Substitutions in an antibody Fv against 4-carboxymuconolactone decarboxylase

The target is 4-carboxymuconolactone decarboxylase from Deinococcus, and the sequence shown may be one domain of it.

Target sequence: MSEQLERGKRKRAQVMGQEYVDRAFSGDPEAFGADYQRFLTEYAWGAAWGRGNLTDRERHMVTLGILAALGRERELEGHVRATRNTGVSARDLSDVLHQVAIYAGVPAGLSGFTIAKRVLEEQE

Starting antibody Fv, each chain numbered sequentially from its first residue: VH: EVQLQQSGPGLVKPSQTLSLTCAISGDSVDSTTSGWNWIRQSPSRGLEWLGRTLYRKFWLNDYAVSVKSRITINPDTSKNQFSLQLNSVTPEDTAVYYCARYSREKTKDGTRRRMDVWGQGTMVTVSS VL: QAVVTQPASVSGSPGQSITISCTGTSSDVLDFKYVSWYQQHPGKAPKLIIYEVSKRASGISYRFSGSKSGNTASLTISGLQAEDEANYYCSSFFRKMSFGGGTKVTVL

This is the structural model for those sequences.
């Protein structure tokens, strides 16, 4: 239980950055949504991201593709920023978004490119 | 206008930590359009980029693969400066060290992306 | 990380034009998008002369021009003068920066 949460906090910090973990856990632990942050950290980061068959780079590319395909733009922006930590290159990201364009539609791919371009340029 | 002034010791013994500081005037270390870099130069390797720190919603760092295990670059907003720490130095780390600003400035004619301001350089010798 | 290569030396006579090449690895075209050129005289810090492939830095003579085709960028110095004798470095940038090995320009 707390072991999975601690693993989840470490993985989340490795992938997204320590500030993401700090924001998730800095508030009132009894507030609405505090349990969801524990659930998210345990199961997304501790369990799913803790699996061994995909590397962090490979798993991140899958995640980026899903977020782009579903139009989750706020989440996509944060995850594009996190590619610096997981080894997803700009070439990798371009290929992911091309795949999105084919299987989820050209507009989804185009919106993903718009966000990715802005985020990558902000970090120049 | 923007100027970078370096400071730090010029002689470091092997296995110790090289520590340099770069003071900024005319810009802020937390500027969202700037990035703060360390570069070194030796006769055998020429110019070698070591890494950077920059503020983009978060403090971000990028380090050259060759030194990633030994390097830390930290900003200091209260003193408006940034530092280089390179651990476990060997004579191969002997070089002139430069700090430099990379600017991403938006203008009416587009974005200008350039490393336009350099510090004066600090010769660092690693010797027993 | 991208590797960029330059010739070790280039020479020319006063008044001539010379060209220095800078070639990036072909494996990642995006890593070779923003090429810059620096001039360095002995004992001095590098001086930016060209950024974003072809844009001249402030105060740089129109004798300096830059271009790119594929993964090869070029710096051309026209009307070669004695003061142009220096080392010239190209760089590429995408999150991480890579410098070429430098080209010594000799004015004959």
């Amino acid at each position: 239980m707390s072991e999975q949460l601690e693993r989840g906090k470490r993985k989340r910090a490795q992938v997204m950055g320590q500030e993401y973990v700090d924001r998730a856990f800095s508030g009132d632990p009894e507030a609405f949504g505090a349990d969801y942050q524990r659930f998210l950290t345990e199961y997304a980061w501790g369990a799913a991201w803790g699996r061994g068959n995909l590397t962090d780079r490979e798993r991140h590319m899958v995640t980026l593709g899903i977020l782009a395909a579903l139009g989750r733009e706020r989440e996509l922006e944060g995850h594009v920023r996190a590619t610096r930590n997981t080894g997803v290159s700009a070439r990798d990201l371009s290929d992911v978004l091309h795949q999105v364009a084919i299987y989820a539609g050209v507009p989804a791919g185009l919106s993903g490119f718009t966000i990715a371009k802005r985020v990558l340029e902000e970090q120049e | 206008e923007v100027q970078l002034q370096q400071s730090g010791p010029g002689l470091v013994k092997p296995s110790q930590t090289l520590s340099l500081t770069c003071a900024i005037s005319g810009d802020s270390v937390d500027s969202t359009t700037s990035g703060w870099n360390w570069i070194r130069q030796s006769p055998s390797r020429g110019l070698e980029w070591l890494g950077r720190t920059l503020y983009r919603k978060f403090w971000l760092n990028d380090y050259a693969v060759s030194v990633k295990s030994r390097i830390t670059i930290n900003p200091d907003t209260s003193k408006n400066q940034f530092s280089l720490q390179l651990n476990s130095v060997t004579p191969e780390d002997t070089a002139v060290y430069y700090c430099a600003r990379y600017s991403r400035e938006k203008t009416k004619d587009g974005t200008r992306r350039r490393m336009d301001v350099w510090g004066q350089g600090t010769m660092v010798t690693v010797s027993s | 990380q991208a590797v960029v290569t330059q010739p070790a030396s280039v020479s020319g006579s006063p008044g001539q034009s010379i060209t220095i090449s800078c070639t990036g690895t072909s494996s990642d075209v995006l890593d070779f998008k923003y090429v810059s050129w620096y001039q360095q005289h002995p004992g001095k810090a590098p001086k930016l002369i060209i950024y974003e492939v072809s844009k001249r830095a402030s105060g740089i003579s129109y004798r300096f021009s830059g271009s790119k085709s594929g993964n090869t960028a070029s710096l051309t110095i026209s009307g070669l003068q004695a003061e142009d004798e220096a080392n010239y470095y190209c760089s590429s940038f995408f999150r991480k920066m890579s410098f070429g090995g430098g080209t010594k320009v000799t004015v004959l």

Every structure and every binding outcome described here was computed, and none was measured.

The first mutant carried VH R56S and VH F58A in CDR-H2 and VL Y34Q in CDR-L1. Against the starting design, the incumbent, it was predicted to bind far more weakly, so the start was kept. VH F58 had packed on target E19, Y20, R23 and R81, while VH R56 had packed on target E122 and hydrogen-bonded to the backbone of E122 and E124. VL Y34 only grazed E124. The mutant could not be placed reliably, so its new contacts are unknown. Losing the large aromatic ring of F58 probably hurt, but the three substitutions were not separated.

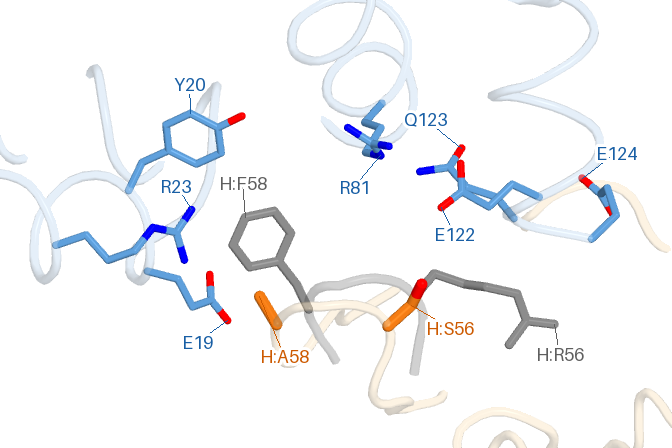
VH F58A and R56S, with the old side chains in gray, the new ones in orange and target residues E19, Y20, R23, R81, E122, Q123 and E124 in blue. The close-ups each come from a single predicted structure, whose polar contacts are dashed; the text goes by what most predictions agree on, which may be fewer bonds.

The next mutant combined VH L54Y and VH R56H in CDR-H2 with VL M97P in CDR-L3. It came out far ahead in the prediction and became the incumbent. VH L54 had packed on target Q123, whereas Y54 made only slight contact with R84. VH H56 still packed on E122 and now hydrogen-bonded to R81 and E122. VL position 97 touched nothing steadily in either version. Nearby, VH R52 no longer sat close to target R84, nor VH K57 to target R81. Easing this crowding of positive charges may have helped.

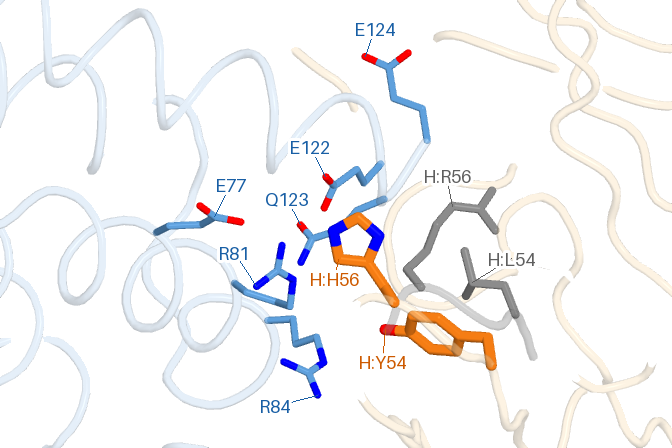
VH R56H and L54Y, with target residues E77, R81, R84, E122, Q123 and E124.

A further mutant had VH Y54E, VH K57R and VL K33Q, the last in CDR-L1. It was predicted to be strongly damaging, and the incumbent stayed. VH K57 had formed a salt bridge with target E77, and VL K33 had formed one with target E124. No trustworthy position was modelled for the mutant. Arginine keeps the positive charge of K57, but glutamine gives up that of K33, which is a likely part of the loss.

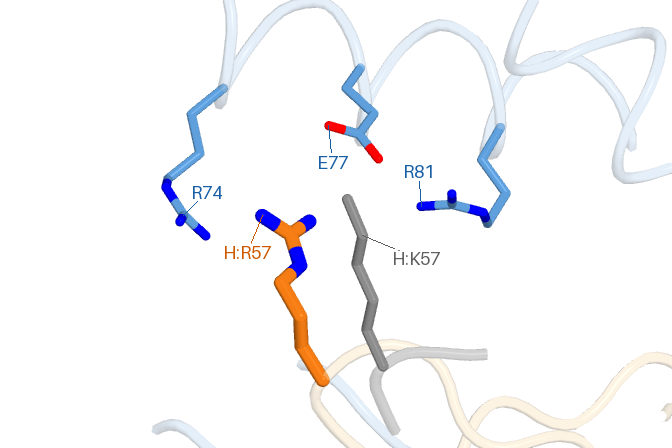
VH K57R, with target residues R74, E77 and R81.

Then came a mutant with VH F58Y and VH L60I in CDR-H2 and VH Y102R in CDR-H3. It was predicted to improve binding and replaced the incumbent. VH Y58 kept the packing on target E19, Y20 and R23 and added a hydrogen bond to R81. VH I60 packed on R81, where L60 had packed on E19. VH R102 kept the hydrogen bond to the backbone of E124 but not the packing. VH Y54, itself unchanged, now packed on and hydrogen-bonded to E122. The hydroxyl that tyrosine adds to phenylalanine plausibly contributed at position 58.

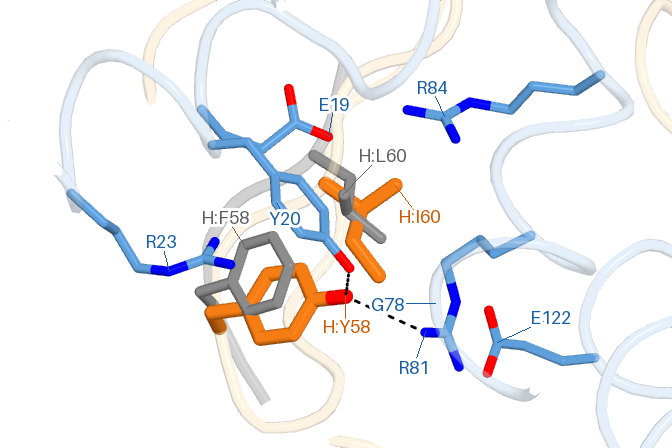
VH F58Y and L60I, with target residues E19, Y20, R23, G78, R81, R84 and E122.

Another mutant returned three CDR-H2 positions to their starting residues: VH Y54L, VH H56R and VH Y58F. It was predicted to bind far more weakly than the incumbent, which was retained. In the incumbent, VH Y54 and H56 both packed on and hydrogen-bonded to target E122, and VH Y58 hydrogen-bonded to R81. The mutant's own pose was too uncertain to read. Leucine and phenylalanine lack the hydroxyl of tyrosine, which may explain part of the drop.

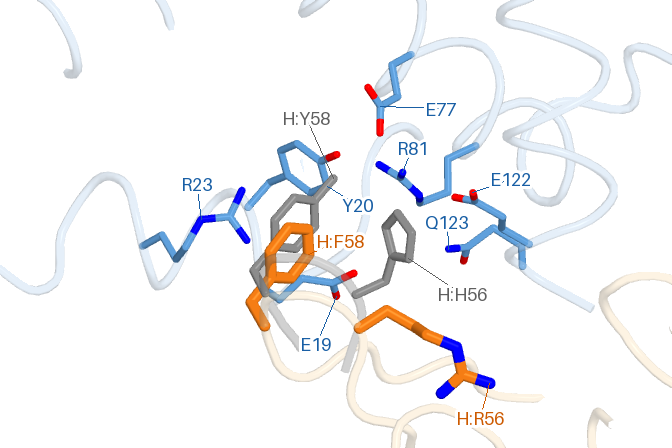
VH Y58F and H56R, with target residues E19, Y20, R23, E77, R81, E122 and Q123.

The following mutant joined VH W59N in CDR-H2, VH R113H in CDR-H3 and VL L30Y in CDR-L1. The prediction put it far behind, and the incumbent did not change. VL Y30 reached more of the target than L30 had, packing on A90, L120 and E121 and hydrogen-bonding to E121. VH position 59 just brushed E19 either way. VH H113 still packed on E124 but lost the salt bridge that R113 had made there. That lost charge pairing probably outweighed the gains at VL position 30.

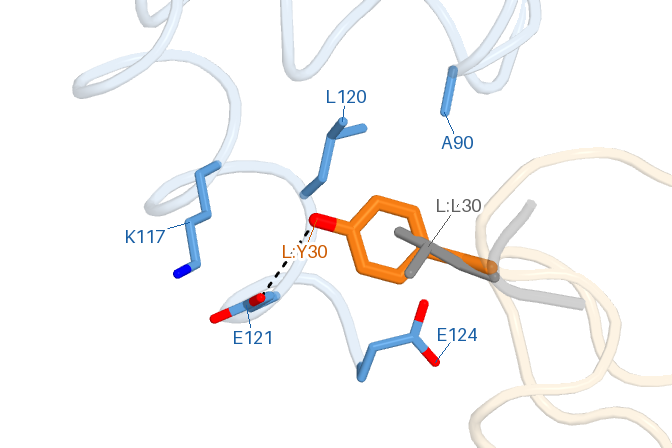
VL L30Y, with target residues A90, K117, L120, E121 and E124.

Next was a mutant with VH Y58F, VH I60F and VL S27D. It was predicted to impair binding, by a plain rather than a large margin, and the incumbent held. VH F58 packed on target Y20 and R23 but lost E19 and the hydrogen bond to R81. VH F60 packed on both E19 and R81. VL D27 lost the hydrogen bond that the backbone of S27 had made to R91, and VH Y54 came away from E122. The missing hydroxyl at VH position 58 is a reasonable suspect, though not an isolated one.

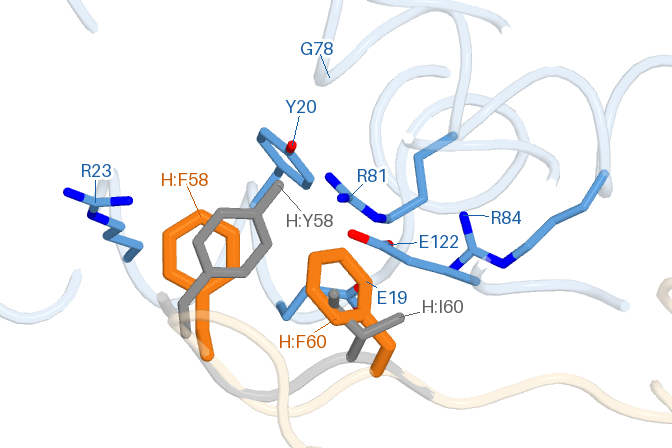
VH Y58F and I60F, with target residues E19, Y20, R23, G78, R81, R84 and E122.

One mutant paired VH H56Y and VH Y58P with VL F94Y in CDR-L3. It was predicted to be very harmful, so the incumbent remained. VH P58 only skimmed target R23, against the broad contact of Y58. VH Y56 packed on E122 without a hydrogen bond. VL F94 had packed on L120, Q123 and E124, while Y94 made slight contact with A90 and L120. The salt bridge between VH K57 and target E77 also disappeared. Proline offers neither the aromatic ring nor the hydroxyl of tyrosine, which probably mattered.

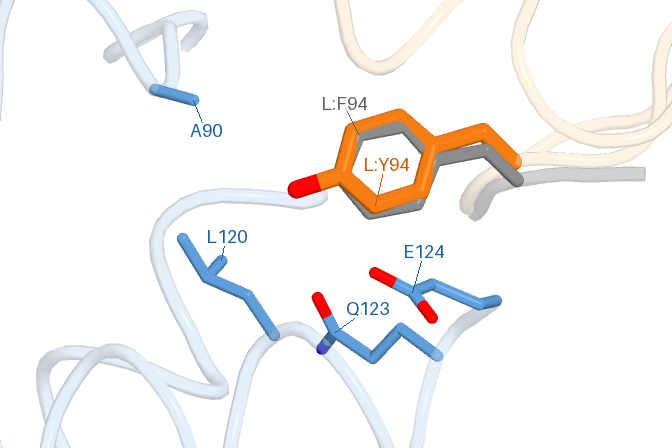
VL F94Y, with target residues A90, L120, Q123 and E124.

VL F94Y appeared again in a mutant with VH Y54N and VH I60H. This one, too, was predicted to bind much more weakly, and the incumbent stood. The incumbent's VH Y54 packed on and hydrogen-bonded to target E122, and its VH I60 packed on R81. The mutant had no dependable modelled pose, so nothing can be said of its contacts. Asparagine has no aromatic ring to cover E122, a possible cause.

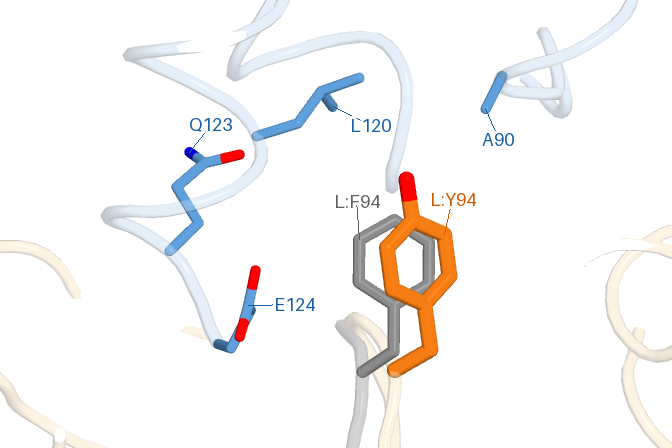
VL F94Y in the mutant with VH Y54N and I60H, with target residues A90, L120, Q123 and E124.

The next mutant held VH S31K in CDR-H1 with VL V29Y and VL L30G in CDR-L1. It was predicted to be advantageous and became the incumbent. VH position 31 made no steady target contact before or after. VL V29 had packed on target A90, whereas Y29 lightly met A90 and R91. VL G30 gave up the packing of L30 on L120. VH R104 gained packing on E122, but VL F94 lost Q123 and VL R95 lost R84. These contacts do not account for the gain.

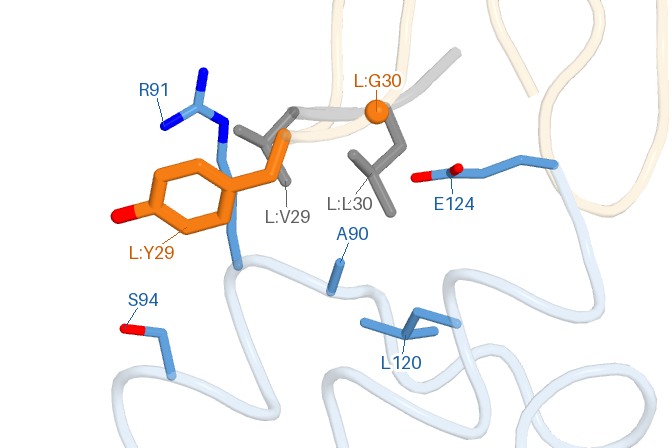
VL V29Y and L30G, with target residues A90, R91, S94, L120 and E124.

Another mutant brought VH K31S, VH H56R and VL R95Y. It was predicted to be far worse than the incumbent, which was kept. VL R95, in CDR-L3, had hydrogen-bonded to target T83 and Q123 and to the backbone of V88, and had packed on T83, L120 and Q123. No clear pose emerged for the mutant. Tyrosine lacks arginine's charge and probably could not replace so many polar contacts.

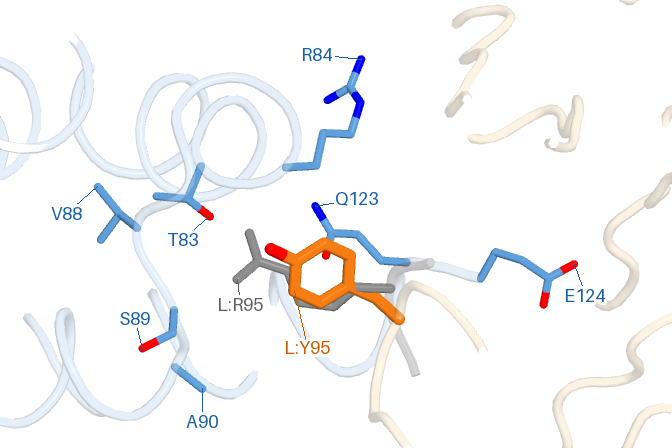
VL R95Y, with target residues T83, R84, V88, S89, A90, Q123 and E124.

A mutant with VH I60E, VH N61Q and VL Y29F followed. It fell far behind in the prediction, leaving the incumbent in place. VH E60 made a salt bridge with target R81 but also sat near E19, which has the same negative charge. VH N61 had used its backbone to hydrogen-bond to E19 and R84, and Q61 merely touched E19. VL F29 packed on A90 and R91. Repulsion between VH E60 and target E19 may have cancelled the benefit of the new salt bridge.

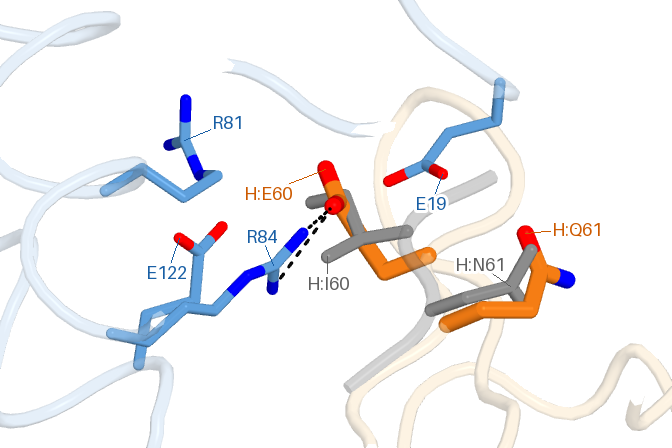
VH I60E and N61Q, with target residues E19, R81, R84 and E122.

The mutant after it had VH H56N, VL S27Y and VL F93G. It was predicted to be severely damaging, and the incumbent survived. VH N56 barely met target E122, on which H56 had packed. VL Y27 preserved the backbone hydrogen bond to R91. VL G93 lost the packing of F93 on E124, and VH Y54 lost its contacts with E122. Glycine has no side chain to cover the target, so F93G is a likely contributor.

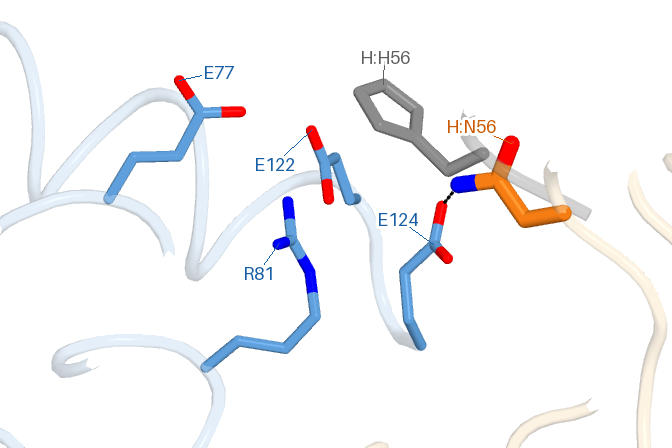
VH H56N, with target residues E77, R81, E122 and E124.

One more mutant combined VH Y54F, VH Y58R and VL R95Y. It was predicted to bind far more weakly, and the incumbent was unchanged. VH Y58 had packed on target R23 and hydrogen-bonded to R81, and VL R95 had made its many contacts around T83 and Q123. The mutant's placement was again unreliable. An arginine at VH position 58 would bring positive charge toward target R23 and R81, a plausible source of repulsion.

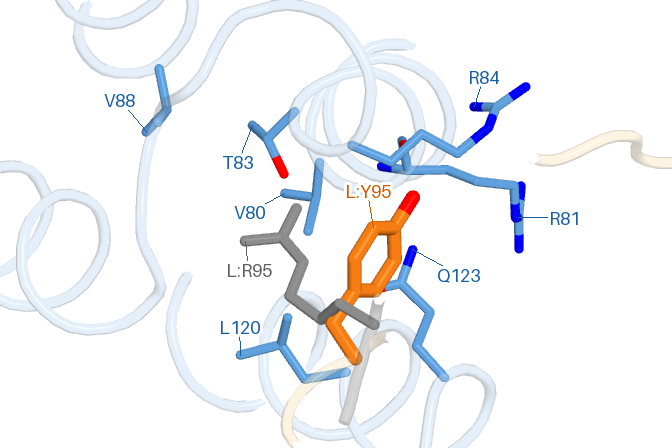
VL R95Y, laid onto the earlier design's pose, with target residues V80, R81, T83, R84, V88, L120 and Q123.

The best design overall was therefore the mutant that introduced VH S31K, VL V29Y and VL L30G on top of the six earlier substitutions kept. It was predicted to bind far more tightly than the start.

Final design, VH and VL: VH: EVQLQQSGPGLVKPSQTLSLTCAISGDSVDKTTSGWNWIRQSPSRGLEWLGRTYYHKYWINDYAVSVKSRITINPDTSKNQFSLQLNSVTPEDTAVYYCARRSREKTKDGTRRRMDVWGQGTMVTVSS VL: QAVVTQPASVSGSPGQSITISCTGTSSDYGDFKYVSWYQQHPGKAPKLIIYEVSKRASGISYRFSGSKSGNTASLTISGLQAEDEANYYCSSFFRKPSFGGGTKVTVL

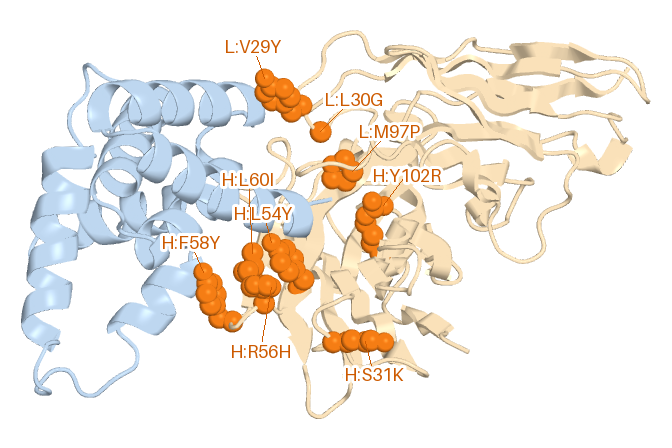
The whole final complex, with the target in pale blue, the binder in pale orange and the side chains that differ from the start shown as orange spheres.

What does this target want from a binder? It presents positive residues, R23, R81 and R84, beside an acidic end, E121, E122 and E124, and the predictions favor a binder that answers each in kind. At VH position 58 they favor tyrosine, which offers both a ring and a hydroxyl to R23 and R81; alanine, phenylalanine, proline and arginine all appeared in weaker mutants. At VH position 54 they also favor tyrosine, facing E122, over leucine, glutamate, asparagine and phenylalanine. Histidine was the best partner found at VH position 56, and isoleucine at position 60.

Toward the acidic end, the predictions favor keeping positive side chains at VH R113 and VL K33, and aromatic ones at VL F93 and F94. VL R95 looks valuable, since both mutants with tyrosine there fared much worse. VH K57 pairs with target E77, though only arginine was tried in its place. Small or uncharged replacements at these contact points, and extra positive charge near R23 and R81, are best avoided. Since substitutions always came in threes, each of these preferences is a lead to test singly, not a settled rule.